User: How can a nanobody grip a surface that mixes greasy helical side chains with charged groups and polar loops? That is the problem at this site on a cytidine deaminase family protein from Ruminococcus.

The target is: MDKEWEKLYVEACRLQGEKKLSKYMKVGSVAAAILTTNGNIYSGVSLANSCAVGLCAERNAIGTMLTNGETEISRIIAVKDNGRIINPCGVCQECMCQLGAYSKNIKIMMSNHEVRTLSELINEWWGNQSDE

The starting nanobody is: QVQLVEYGGGSVQAGGYLRLSCVASGSTDRFILAGWYRQAPGKERELVASINIVGGTEYADSVKGRFTISRDNAKNTVYLQMNSLKPEDTAVYYCAAQFSVEDDTPYWGQGTQVTVSS

Reply: It has to cover nonpolar surface while finding partners for the polar groups it takes away from water. Every structure and effect here comes from computational prediction, and none is measured. Numbering runs sequentially along each chain, without an antibody scheme.

User: What happens with alanine in place of Asp29 in CDR1 and threonine in place of Val54 in CDR2?

Reply: Computed binding goes down. In the starting design, Asp29 touches target Met1 and forms a salt bridge with Lys3, though it sits near the like charge of Glu6. Val54 rests on the target helix at Val10 and Cys13. The variant has no reliable pose, so the cost could come from the missing charge, a hydroxyl on a nonpolar patch, or both.

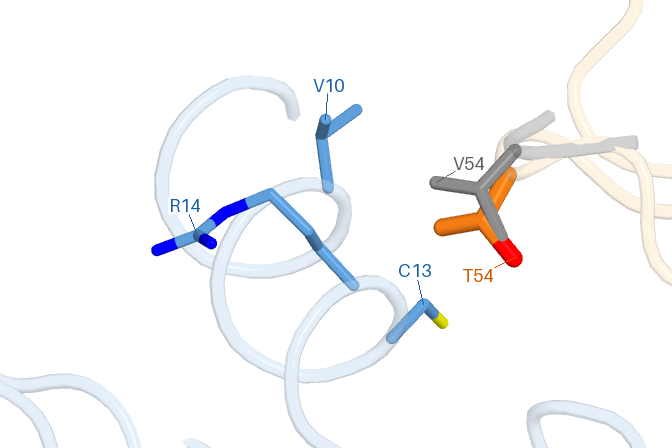
Threonine (orange) in place of Val54 (gray) is overlaid on the earlier pose, with target Val10, Cys13 and Arg14 in blue. Here and below, any dashes link polar atoms that lie close in one sampled model; the text follows the consensus of the predictions, so the two can differ.

User: And aspartate in place of Asn52 in CDR2, with glycine in place of Asp104 in CDR3?

Reply: The modelled interaction gets weaker. Asn52 only grazes target Asn82 and Gly83, while Asp104 lies against target His113. The new placement is uncertain, but an unpartnered charge or a floppier CDR3 could be responsible.

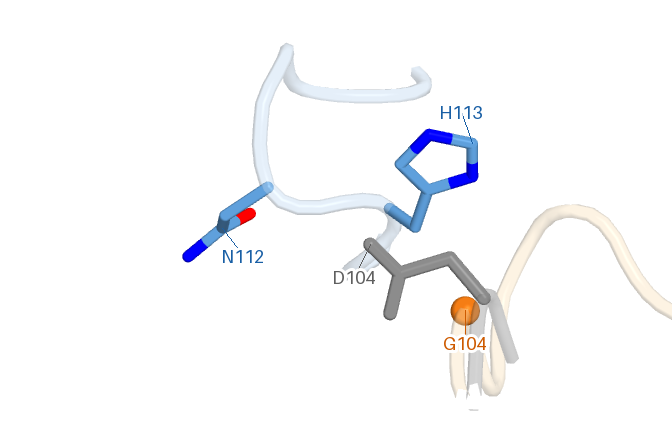
Glycine in place of Asp104 is laid onto the earlier pose beside target Asn112 and His113.

User: What about glutamine in place of Glu102 and leucine in place of Asp103, both in CDR3?

Reply: That pair is computed to be unfavorable. Glu102 sits against target Asp2, acid beside acid, and Asp103 brushes target His113. Removing the repulsion is evidently not enough in this combination, and without a dependable pose the contacts cannot say why.

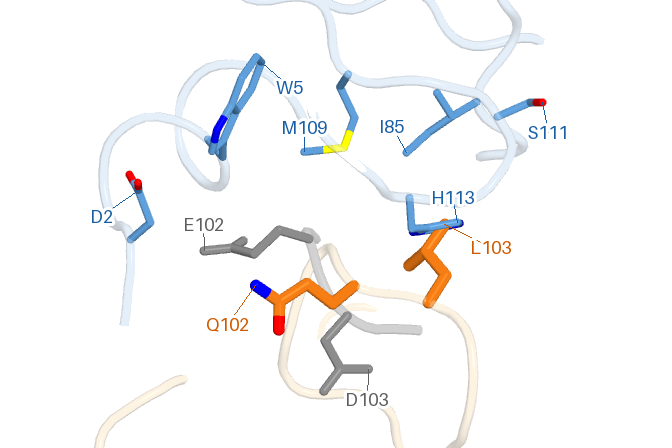
Glutamine in place of Glu102 and leucine in place of Asp103 are overlaid on the earlier pose near target Asp2, Trp5, Met109 and His113.

User: How does valine in place of Ile32 in CDR1 fare?

Reply: Computed binding is about unchanged. Ile32 contacts target Glu6 and Tyr9, and the shorter valine keeps only Tyr9, which suggests that this contact with Glu6 adds little. The starting design remains the current lead.

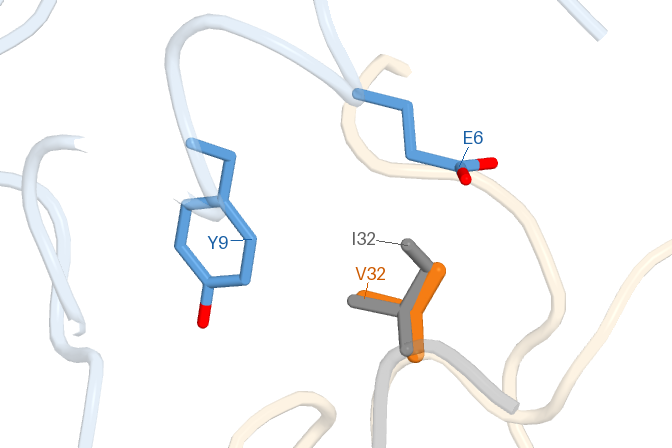
Valine in place of Ile32 appears with target Glu6 and Tyr9.

User: What of leucine in place of Thr28 in CDR1, with tyrosine in place of Glu102?

Reply: The modelled interaction gets much stronger, and this design becomes the current lead. Where Glu102 faces a like charge, Tyr102 packs against target Met1, Trp5 and Met109 and hydrogen bonds to the backbone of Asp2. An aromatic ring with a polar tip suits that mixed patch. Elsewhere, binder Ser50 and Asn52 gain hydrogen bonds to target Asn82, while binder Glu58 loses its own. Position 28 has no steady contact before or after, so tyrosine is the likelier cause, though it is not tested alone. Both replacements carry forward.

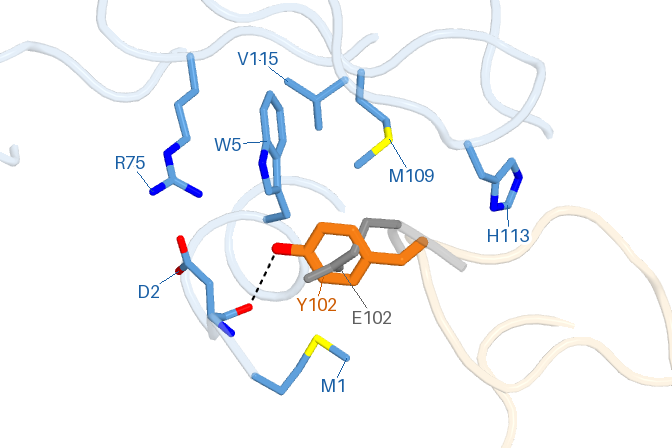
Tyrosine in place of Glu102 is shown among target Met1, Asp2, Trp5 and Met109.

User: Suppose we have leucine in place of Ile32 and isoleucine in place of Val54?

Reply: Computed binding goes down sharply. In the current lead, Ile32 meets target Tyr9, and Val54 meets target Val10, Cys13 and Arg14. The variant cannot be placed with confidence. Both replacements stay hydrophobic, so altered branching or extra bulk may fit the helix poorly, but their effects cannot be separated.

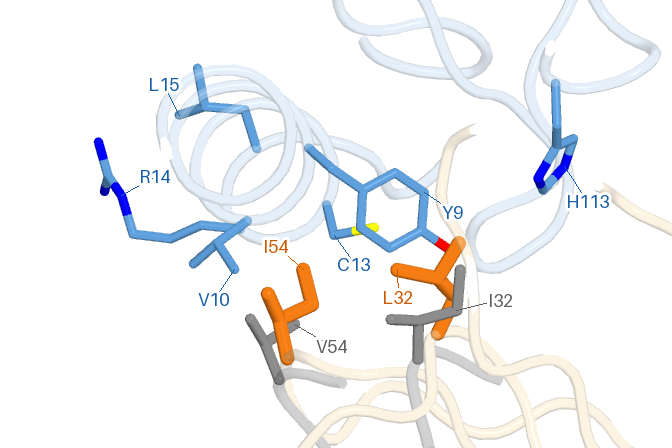
Isoleucine in place of Val54 and leucine in place of Ile32 are laid onto the earlier pose by target Tyr9, Val10, Cys13 and Arg14.

User: What does arginine in place of Gly56 in CDR2 do?

Reply: It is computed to be highly unfavorable. Gly56 makes a backbone hydrogen bond to target Asn82, and no trustworthy pose emerges with arginine. That close approach may need glycine's small size or its freedom in backbone angles.

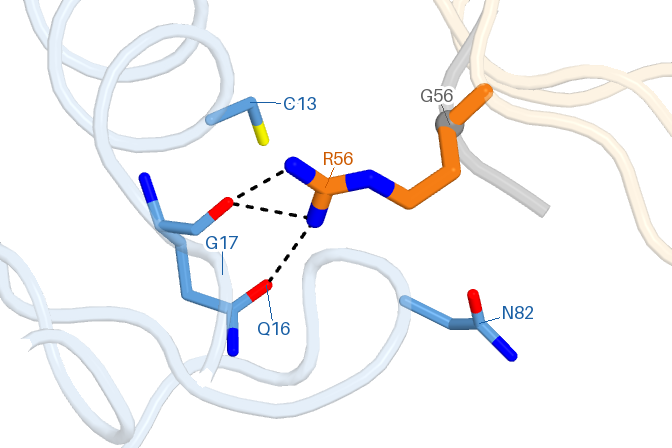
Arginine in place of Gly56 is drawn with target Cys13, Gln16, Gly17 and Asn82.

User: And isoleucine in place of Leu33 in CDR1?

Reply: The modelled interaction gets far weaker. Leu33 only skims target Tyr9 and Asn82, and the variant's pose is unresolved, so the contacts do not explain a loss this large. Branching nearer the backbone might disturb the nanobody's own packing.

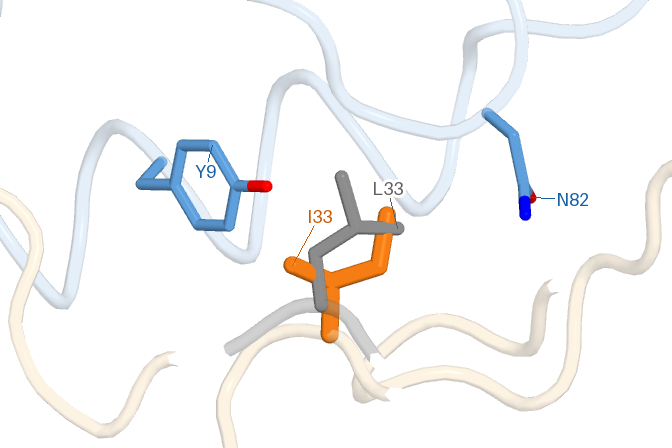
Isoleucine in place of Leu33 is shown with target Tyr9 and Asn82.

User: How about histidine in place of Ser50 in CDR2?

Reply: Computed binding drops steeply. Ser50 hydrogen bonds to target Asn82 through both backbone and side chain. The histidine design has no reliable placement; its ring is plausibly too large for the space the hydroxyl occupies.

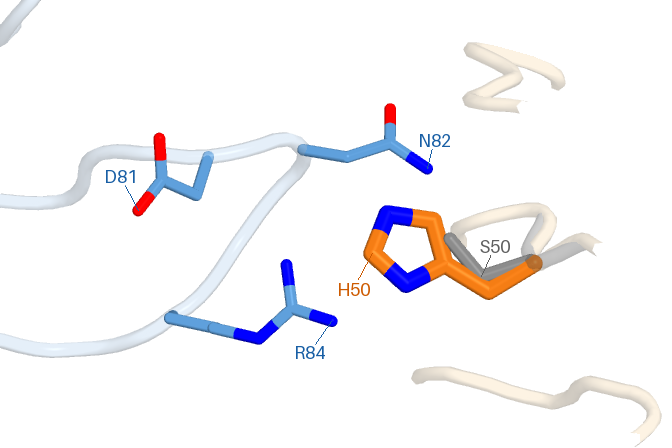
Histidine in place of Ser50 is overlaid on the earlier pose near target Asp81, Asn82 and Arg84.

User: What comes of tyrosine in place of Ile53 in CDR2, together with tyrosine in place of Asp103?

Reply: This design is computed to be strongly unfavorable. Ile53 nestles against target Tyr9 and Val10, whereas Asp103 hardly reaches target His113. A large ring could crowd the helix, but the new pose is uncertain and either replacement may be at fault.

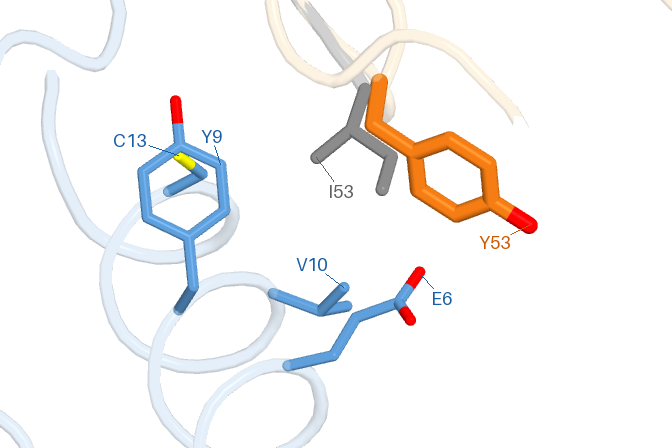
Tyrosine in place of Ile53 is laid onto the earlier pose with target Glu6, Tyr9, Val10 and Cys13.

User: And alanine in place of Ser50, with histidine in place of Asn52?

Reply: The modelled interaction weakens greatly. In the current lead both residues hydrogen bond to target Asn82, with Asn52 engaging its backbone and side chain. Alanine lacks the hydroxyl and histidine repositions the polar atoms, so the network probably breaks, although there is no firm pose to show it.

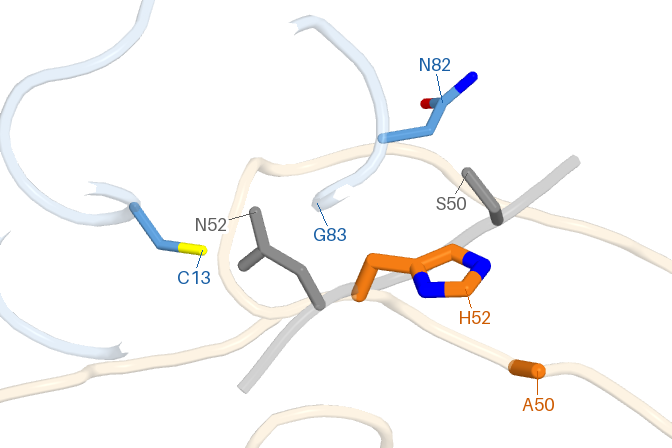
Histidine in place of Asn52 and alanine in place of Ser50 appear with target Cys13, Asn82 and Gly83.

User: What if glutamine in place of Ser50 accompanies histidine in place of Asn52?

Reply: Computed binding again goes far down, with no dependable pose. Glutamine can hydrogen bond, but may be too long to meet target Asn82 as serine does. Since both designs share His52, neither isolates the effect of position 50.

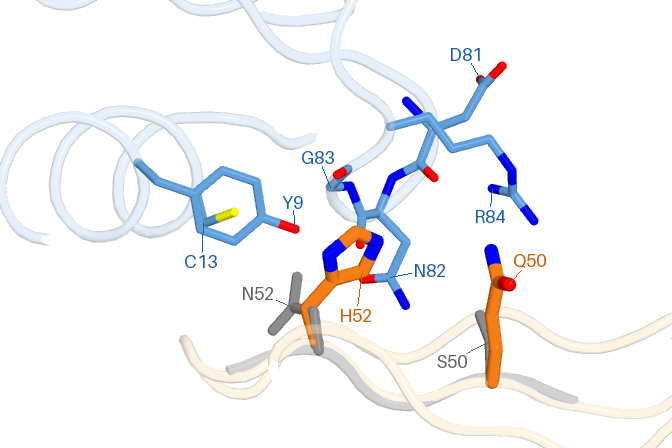
Histidine in place of Asn52 and glutamine in place of Ser50 are overlaid on the earlier pose near target Asp81, Asn82, Gly83 and Arg84.

User: In CDR3, what about histidine in place of Gln98 and phenylalanine in place of Ser100?

Reply: Together they are computed to be very unfavorable. Gln98 lightly touches target His113, and Ser100 makes a backbone hydrogen bond to it. The new contacts are unclear, but the rings may keep the loop from lying close enough for that bond.

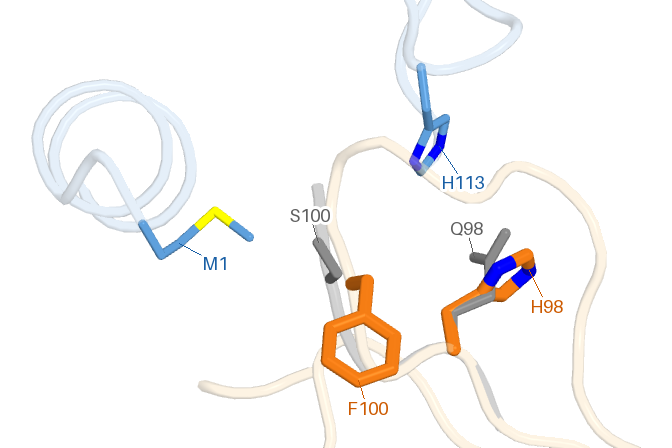
Phenylalanine in place of Ser100 and histidine in place of Gln98 are laid onto the earlier pose with target Met1 and His113.

User: How does isoleucine in place of Val101 in CDR3 do?

Reply: Computed binding goes up, making this the current lead. Both residues pack against target Trp5, Tyr9 and Met109 and make a backbone hydrogen bond to His113. With the partners unchanged, the extra carbon presumably fills the hydrophobic patch more fully.

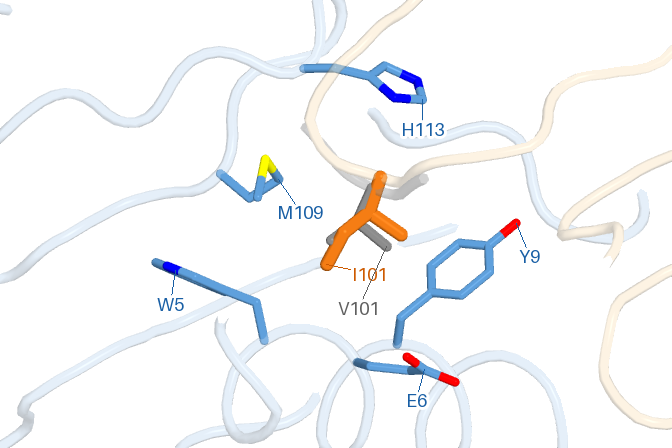
Isoleucine in place of Val101 is shown with target Trp5, Glu6, Tyr9, Met109 and His113.

User: And glutamate in place of Pro106 in CDR3?

Reply: The modelled interaction gets stronger, and the replacement is kept. Proline has no steady target contact, whereas glutamate forms a salt bridge with target Arg84, a likely source of the gain. Binder framework residue Tyr37 also gains a hydrogen bond to Arg84, and binder Ser100 and Asp103 register backbone hydrogen bonds to target His113. Binder Ile101, however, loses contact with target Met109.

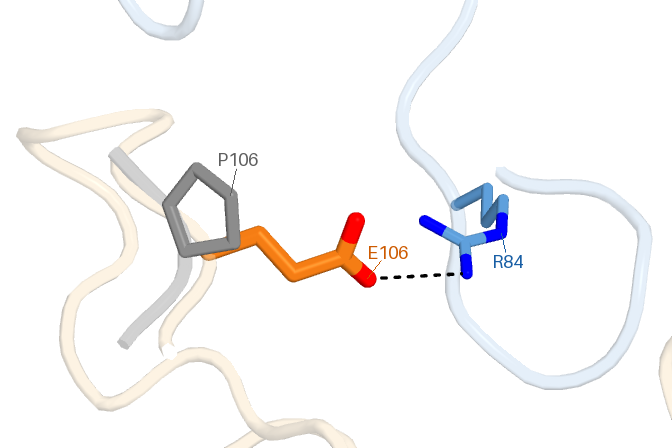
Glutamate in place of Pro106 is drawn with target Arg84.

User: What happens with leucine in place of Glu58 in CDR2?

Reply: It is computed to be favorable and joins the current lead. Glu58 by now only rests against target Asn82, while leucine contacts both Asp81 and Asn82. A neutral side chain can probably cover this loop without bringing negative charge toward Asp81.

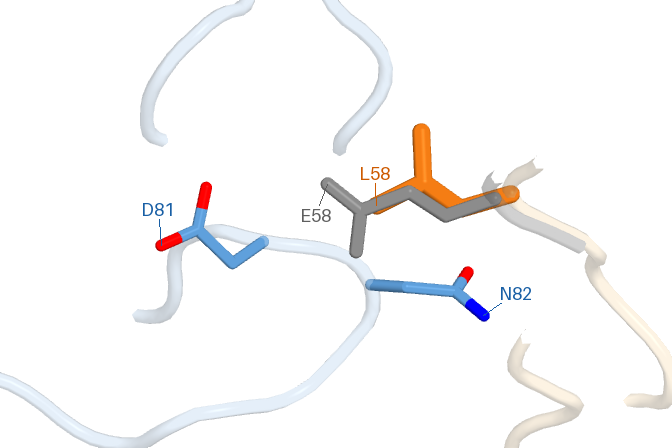
Leucine in place of Glu58 appears beside target Asp81 and Asn82.

User: What about serine in place of Ile101?

Reply: Computed binding goes down heavily. Ile101 packs against target Trp5, Glu6 and Tyr9 and bonds through its backbone to His113; serine merely grazes target Met1. Its binder neighbours suffer too, as Ser100 loses its bond to His113 and Tyr102 leaves target Trp5 and Met109. Nonpolar bulk here seems to anchor CDR3, consistent with isoleucine outdoing valine.

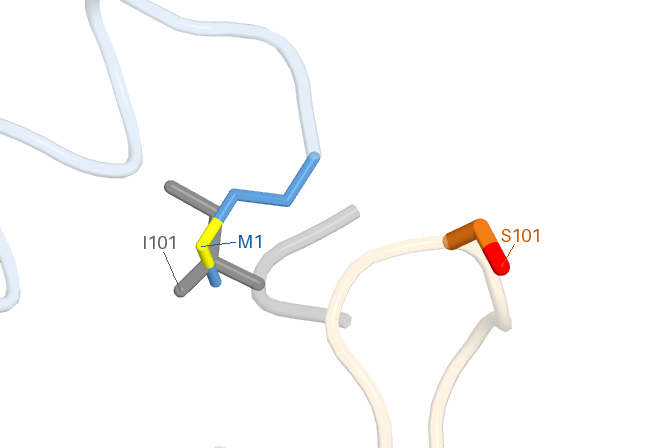
Serine in place of Ile101 is shown with target Met1, the old binder laid onto the new pose.

User: And leucine in place of Ser50?

Reply: The modelled interaction gets much weaker. Serine's hydrogen bonds to target Asn82 give way to glancing contact with Asp81 and Asn82, and binder Glu106 loses its salt bridge to target Arg84. A need for a small hydroxyl side chain would fit every replacement tried here.

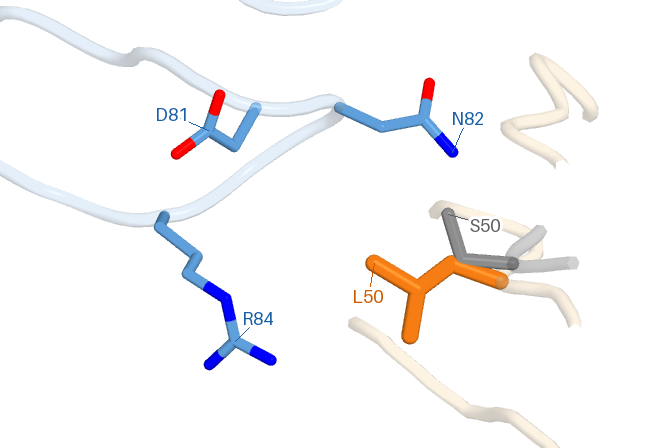
Leucine in place of Ser50 is drawn with target Asp81, Asn82 and Arg84.

User: Which design is best overall?

Reply: It is the one with leucine in place of Thr28, leucine in place of Glu58, isoleucine in place of Val101, tyrosine in place of Glu102 and glutamate in place of Pro106. Its computed binding is far above the start, and its interface is predicted with confidence.

Its sequence is: QVQLVEYGGGSVQAGGYLRLSCVASGSLDRFILAGWYRQAPGKERELVASINIVGGTLYADSVKGRFTISRDNAKNTVYLQMNSLKPEDTAVYYCAAQFSIYDDTEYWGQGTQVTVSS

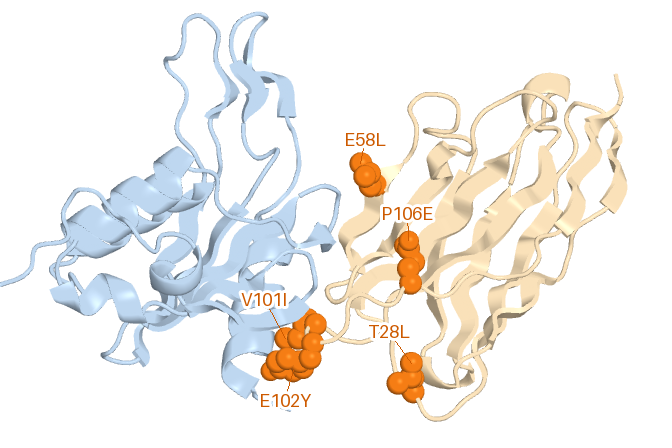
The whole final complex shows the target in pale blue and the binder in pale orange, with side chains that differ from the start as orange spheres.

User: So what does this target want from a binder?

Reply: The predictions favor a hydrophobic CDR3 anchor, with Ile101 against target Trp5 and Tyr9, and Tyr102 against target Met1, Trp5 and Met109. The surrounding backbone hydrogen bonds to target His113. Along the helix, they favor compact branched side chains at binder positions 32, 53 and 54, covering target Tyr9, Val10 and Cys13, while binder Arg30 pairs with target Glu6.

On the polar side, they favor binder Ser50, Asn52 and Gly56 hydrogen bonding to target Asn82, with neutral Leu58 alongside. Target Arg84 is met by an acid at binder position 106 and by binder Tyr37.

They disfavor a small polar residue at 101, larger side chains at 50 or 56, and the combinations that replace Asn52 or put rings at 53 or 100. Even conservative replacements need care, since isoleucine at 33 alone sharply lowers computed binding.